The starting design was a 119-residue nanobody (VHH) against the Tsr0427 protein from Cyanophyceae. Every structure and binding effect described here was computed, not measured.

Target sequence: MISKCFDDGPANVILDLSKIEFIDSSGLGILVQLAKKAQERQGQLQIVTNPRVTQTVKLVRLENFLSLQPDLATAIAKISGESPSQ

Starting design: QVQLVESGGGLVQAGGSLRLSCTASGRITSNYAFAWFRQAPGKEREFLATVLWRDGITYYMDSVKGRFTISRDKGKNTVYLQMDSLKPEDTAVYYCTAVDFRTRENEYWGQGTQVTVSS

Folding the sequences together gives this model.
Amino acid sequence: MISKCFDDGPANVILDLSKIEFIDSSGLGILVQLAKKAQERQGQLQIVTNPRVTQTVKLVRLENFLSLQPDLATAIAKISGESPSQ
Amino acid sequence: QVQLVESGGGLVQAGGSLRLSCTASGRITSNYAFAWFRQAPGKEREFLATVLWRDGITYYMDSVKGRFTISRDKGKNTVYLQMDSLKPEDTAVYYCTAVDFRTRENEYWGQGTQVTVSS
Repeated sequence: MISKCFDDGPANVILDLSKIEFIDSSGLGILVQLAKKAQERQGQLQIVTNPRVTQTVKLVRLENFLSLQPDLATAIAKISGESPSQ
Repeated sequence: QVQLVESGGGLVQAGGSLRLSCTASGRITSNYAFAWFRQAPGKEREFLATVLWRDGITYYMDSVKGRFTISRDKGKNTVYLQMDSLKPEDTAVYYCTAVDFRTRENEYWGQGTQVTVSS
């Protein structure tokens, strides 16, 4: 579920939240902190989401700060800077 | 139900400061988020900042980052917007909002408070 490489360097992190039924305030806070830490280290936090999590992020107005992706392939492509292979 | 009442608006000179308050009535649970918006005459409503009720985690739009601070006081059921280094373009009606993002049934809005910044 959680994909993590390079814990001690510039952190590019993919979090797979596709199977979460909802995310609470504690979880949202962690996502914001991780996104900020990734930016400070010139890395990325990419989040594989689902419609319910996406709706929650939009309701709290964090959609411009959290990078939400529909699937793992798209999240990987964002980290690599390439378009996903078809 | 939640009701929101904003206060603290008024007339201030450019470079000045104001502190807006938004007091909530009703039960505020841990899955609430509060936000401040503003709407200047003839413009669309603009999101400014958000705060997560439980832990006080905040985020700001670039237009106000560094000048505005959102915060909350759980004991007073109140959210604040501290506005420093005010500019004439900050003139607007300021709105507080709240949403229970677990239930997602309602987004609550206050009636707004006018802020006018003179040159």

Numbering is sequential along each chain, not by an antibody scheme.

The binder sat across helical stretches of the target and their adjoining loops. Its A33 (CDR1), L52 (CDR2), V99 and F101 (CDR3) covered a hydrophobic patch formed by target L28, L59 and V60, while its T50 hydrogen-bonded to the V60 backbone. Around this patch, framework F37 and F47 lay against target R61, binder Y59 met target L62 and F65, and binder N31 hydrogen-bonded to the backbone of target S25. Each mutant was made from, and compared with, the best design so far, called the incumbent.

## Mutant 1: positions 52 and 101

As a result of L to R at position 52 and F to Y at position 101, much predicted affinity was lost. Both original side chains had touched target L28 and V60, and the mutant could not be placed reliably. A charge and a hydroxyl may have been costly to bury there, though their effects were not separated. The starting design remained the incumbent.

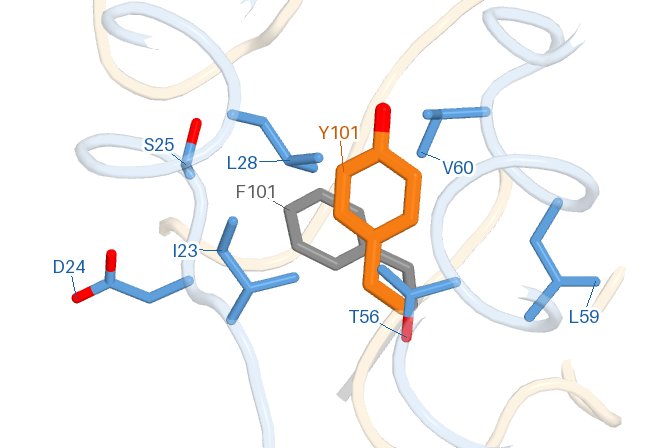
F to Y at position 101, overlaid on the earlier pose near target L28, T56 and V60, with the old side chain gray, the new one orange and target residues blue. Throughout, dashed lines are the polar contacts of just the one model drawn; the description keeps to bonds found in a majority of the models.

## Mutant 2: positions 57 and 104

I to V at position 57 with R to Q at position 104 yielded a binder predicted to grip the target more firmly. In CDR2, V57 kept the isoleucine's contacts with target G29 and V32. In CDR3, R104 had hydrogen-bonded to target Q55 but sat near the like-charged target R52. Neutral Q104 bonded to target T56 instead and still touched L59. Relief of repulsion is a plausible explanation, but neither mutation was tested alone. This became the incumbent.

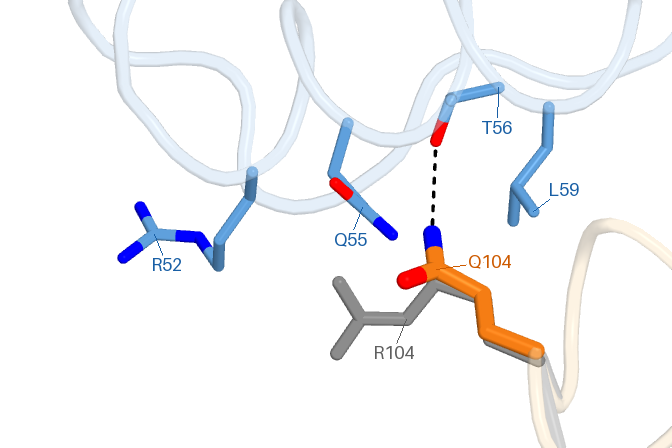
R to Q at position 104, with target R52, Q55, T56 and L59.

## Mutant 3: position 33

A to V at position 33 was expected to lower affinity sharply. Valine touched target V60 just as alanine had. Binder N31 lost its bond to the target S25 backbone, and binder Q104 gained one to target Q55. These shifts hardly explain so large a loss, but there may have been too little room beside V60 for a branched side chain. A33 was kept.

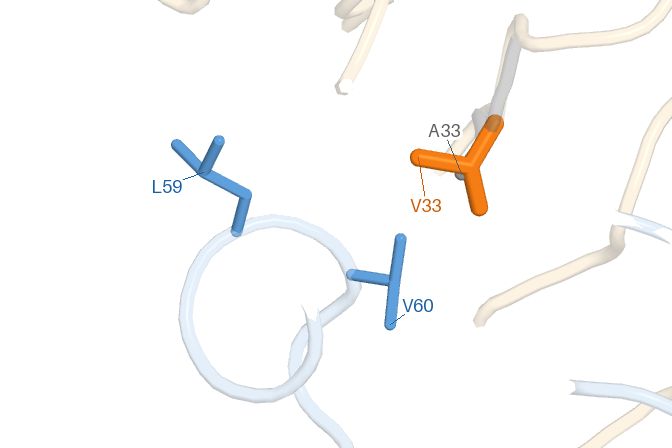
A to V at position 33, with target L59 and V60.

## Mutant 4: position 52

L to T at position 52 left the nanobody about as good a binder in the model. Threonine gave up the hydrophobic contacts with target L28 and V60 and hydrogen-bonded to target S25, as did binder D55, while N31 lost its bond there. Binder R54 formed a salt bridge with target D24, and binder T50 settled against V60. The new contacts apparently offset the old, and the incumbent stood.

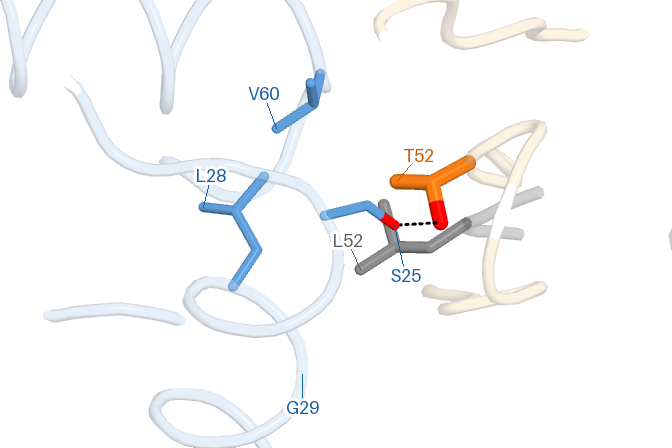
L to T at position 52, with target S25, L28, G29 and V60.

## Mutant 5: positions 33 and 101

With A to E at position 33 and F to S at position 101, predicted affinity fell steeply. No dependable binding mode emerged. Glutamate would bring bulk and charge up to target V60, and serine would remove a ring that reached from target F22 and L28 to L59 and V60. Either could have been enough, and both were dropped.

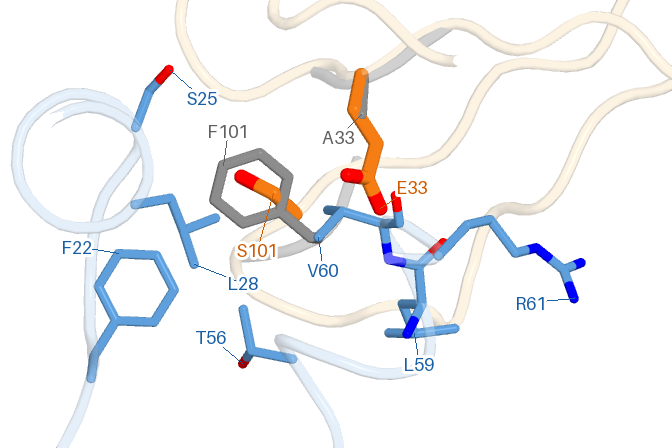
F to S at position 101 and A to E at position 33, overlaid on the earlier pose near target F22, L28, L59 and V60.

## Mutant 6: position 55

D to N at position 55 gave a binder modelled to hold the target more tightly. In CDR2, the aspartate had only grazed target S25 and S26. Asparagine rested against S25 and hydrogen-bonded to its backbone. Binder L52 also reached S25, while binder N31 lost its bond there. An amide can donate a hydrogen bond where a carboxylate cannot, and shedding negative charge near target D24 may also have helped. This became the incumbent.

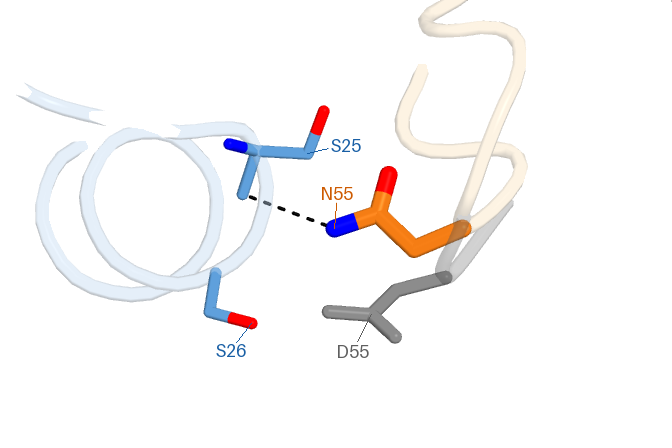
D to N at position 55, with target S25 and S26.

## Mutant 7: positions 52 and 55

L to N at position 52 with N to D at position 55 was expected to reduce affinity greatly. The model found no convincing pose. The pair removed both the leucine lying against target S25, L28 and V60 and the amide bonded to S25. Threonine had been tolerated at 52 alongside D55, so the loss of leucine alone seems an incomplete explanation. Neither mutation was kept.

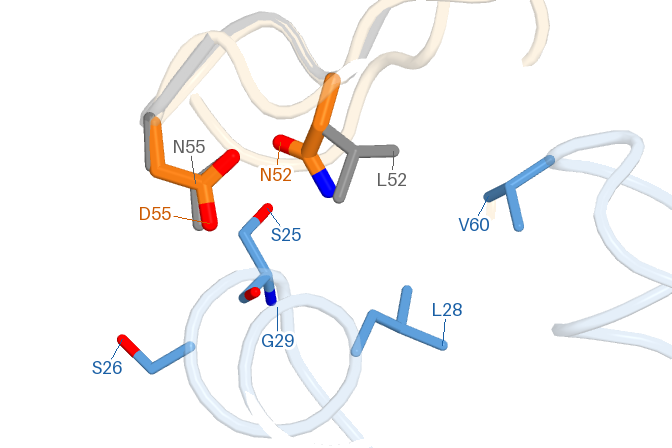
L to N at position 52 and N to D at position 55, overlaid on the earlier pose near target S25, L28 and V60.

## Mutant 8: position 107

E to A at position 107 left predicted binding about as strong as before. This CDR3 glutamate had formed a salt bridge with target R61, whereas alanine made no lasting contact. The bridge apparently contributed little, as is common when water competes for both charges. The incumbent was unchanged.

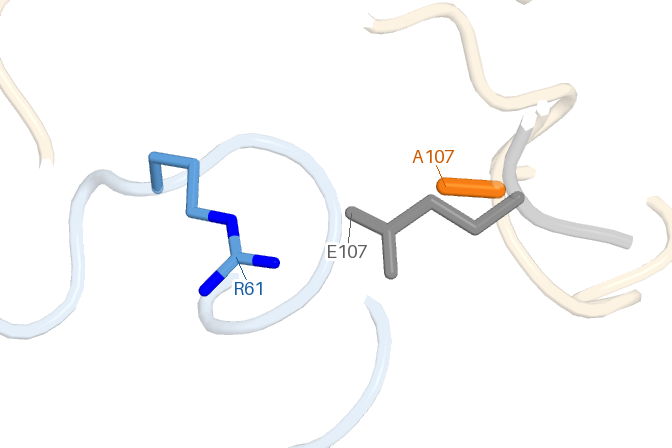
E to A at position 107, with target R61.

## Mutant 9: positions 106 and 107

As a result of N to P at position 106 and E to P at position 107, predicted affinity was gained. Neither proline touched the target steadily, nor had N106, and the salt bridge to target R61 was gone. Elsewhere, binder N31 met target F22, and binder Q104 hydrogen-bonded to the backbone of target R52. Proline restricts the backbone, so the pair may have held CDR3 in a favorable shape. Both were carried into the new incumbent.

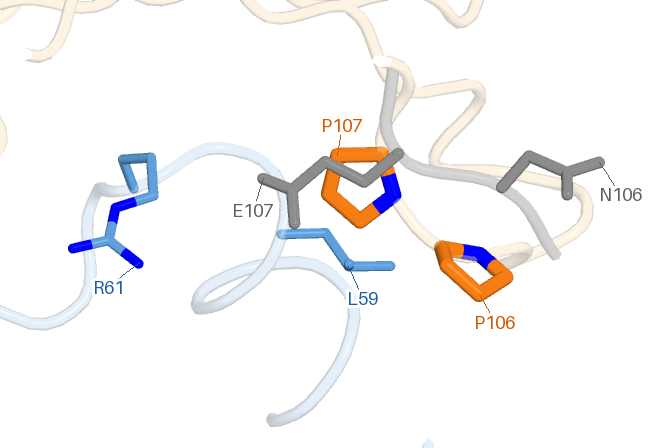
E to P at position 107 and N to P at position 106, with target L59 and R61.

## Mutant 10: position 35

A to L at position 35 yielded a binder predicted to grip about as firmly as the incumbent. Alanine had only brushed target R61, while leucine reached both V60 and R61. Binder V57 and Y59 gained contacts too, but binder T50 lost touch with R61 and L52 with V60. The added bulk seemed to redistribute the packing without improving it, and was not adopted.

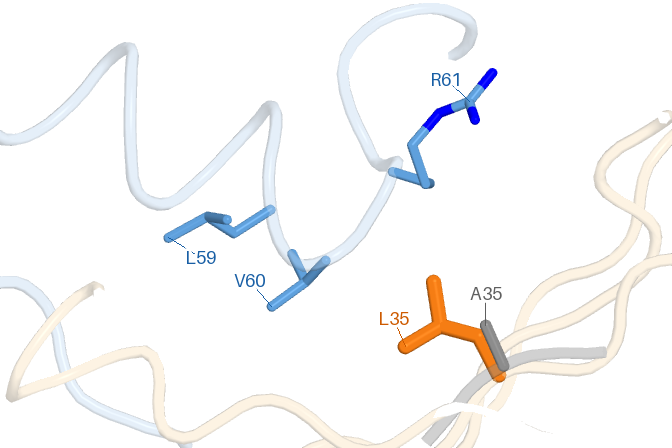
A to L at position 35, with target L59, V60 and R61.

## Mutant 11: positions 31 and 59

N to R at position 31 with Y to L at position 59 was expected to lower affinity. R31 still touched target F22, and the new leucine still touched target L62 and F65, so the contacts do not explain the loss. Leucine may have covered that surface less well than a ring, or arginine may have fitted poorly. Both were discarded.

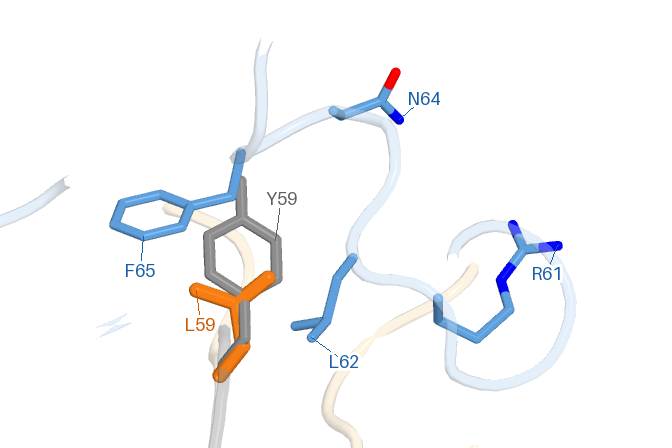
Y to L at position 59, with target R61, L62, N64 and F65.

## Mutant 12: positions 52 and 55

L to P at position 52 with N to D at position 55 left a far weaker predicted binder. Its position on the target could not be established. Beyond giving up the leucine's contact with target L28 and V60 and the amide's bond to S25, the mutant introduced a proline that may have distorted CDR2. The incumbent stood.

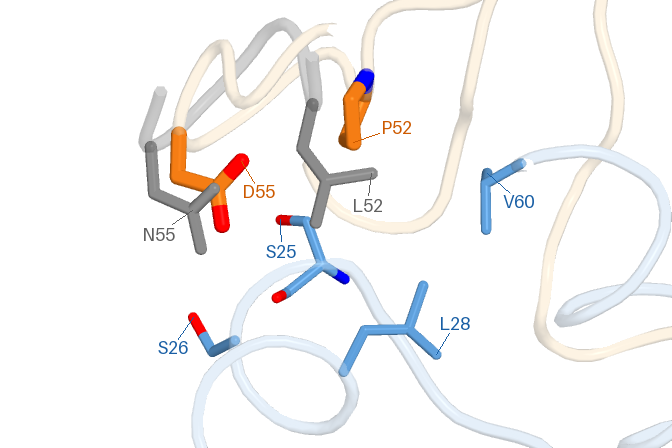
L to P at position 52 and N to D at position 55, overlaid on the earlier pose near target S25, L28 and V60.

## Mutant 13: position 30

With S to T at position 30, predicted affinity was neither clearly gained nor lost. The backbone of this CDR1 serine had hydrogen-bonded to target S25, which threonine only skimmed. That bond seemed dispensable, but with nothing gained, S30 stayed.

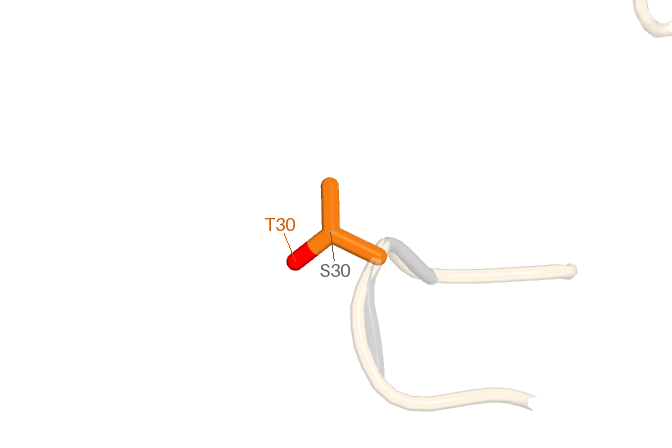
S to T at position 30, with no target residue near enough to draw.

## Mutant 14: positions 55 and 102

N to D at position 55 with R to M at position 102 produced a binder predicted to grip less firmly. In CDR3, M102 preserved the arginine's contact with target F22 and its backbone bond to target R52, and also reached target D24. D55 lost the bond to target S25, and binder L52 lost touch with that serine, although N31 and F101 regained contact there. Undoing mutant 6 could account for the decline, leaving methionine's own effect unknown. Neither was kept.

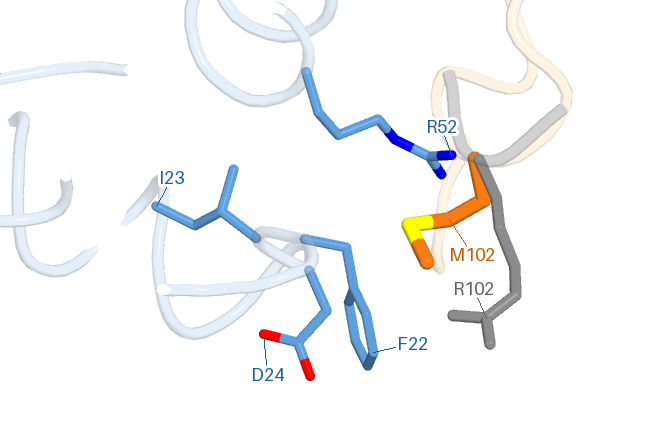
R to M at position 102, with target F22, I23, D24 and R52.

## Mutant 15: positions 55 and 101

N to D at position 55 with F to Y at position 101 was expected to lower affinity substantially. D55 again lacked the bond to target S25. Y101 remained against target L28, T56 and V60, but moved from F22 and D24 to S25. The loss exceeded that of mutant 14, which also carried D55, suggesting that the hydroxyl suited this hydrophobic site poorly. The incumbent stood.

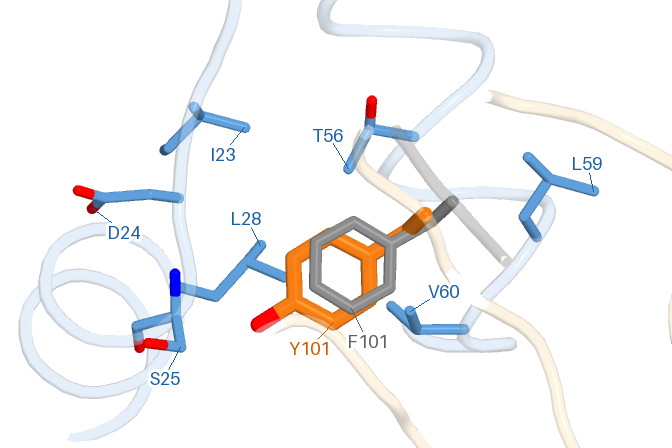
F to Y at position 101, with target D24, S25, L28, T56 and V60.

## Mutant 16: positions 33 and 50

A to W at position 33 with T to D at position 50 left a much weaker binder in the prediction. No trustworthy complex was obtained. Tryptophan probably crowded target V60, where even valine had been costly. Aspartate would also forfeit the hydroxyl of T50, the likely donor to the V60 backbone. Both were discarded.

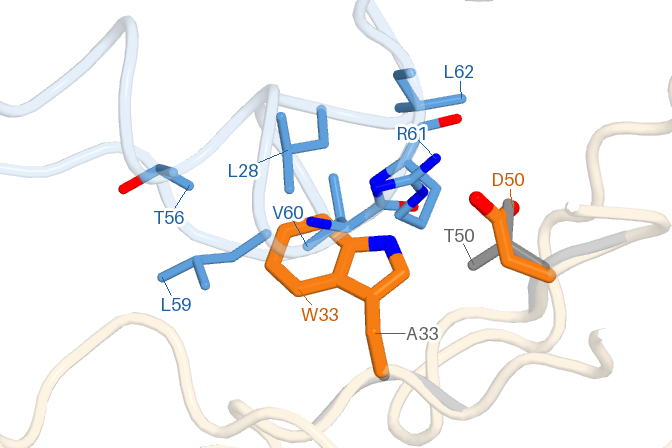
A to W at position 33 and T to D at position 50, overlaid on the earlier pose near target L59, V60 and R61.

## The final design and the target's preferences

The best design was mutant 9, predicted to bind far more strongly than the start. It carried D to N at position 55, I to V at 57, R to Q at 104, N to P at 106 and E to P at 107.

Final design: QVQLVESGGGLVQAGGSLRLSCTASGRITSNYAFAWFRQAPGKEREFLATVLWRNGVTYYMDSVKGRFTISRDKGKNTVYLQMDSLKPEDTAVYYCTAVDFRTQEPPYWGQGTQVTVSS

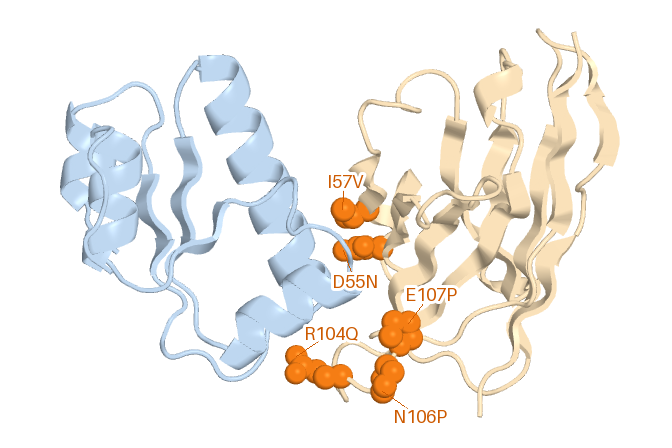
The final complex, with the target pale blue, the binder pale orange and side chains that differ from the start as orange spheres.

The predictions favored close, uncharged packing over target L28, L59 and V60, with a very small side chain at binder position 33 and phenylalanine at 101. Leucine or threonine served at 52. Every improved design also retained T50 against the target V60 backbone, Y59 against target L62 and F65, and F37 and F47 against target R61.

At the edges, the predictions favored neutral amides: asparagine at 55 for the target S25 backbone and, less certainly, glutamine at 104 near target R52 and T56, tested together with valine at 57. The prolines at 106 and 107 were favored as a pair, while the salt bridge to target R61 was dispensable.

The clearest things to avoid were extra bulk at 33 and aspartate at 55. Tyrosine or serine at 101, arginine, asparagine or proline at 52, and aspartate at 50 all appeared in designs with much weaker predicted binding, though always alongside another mutation.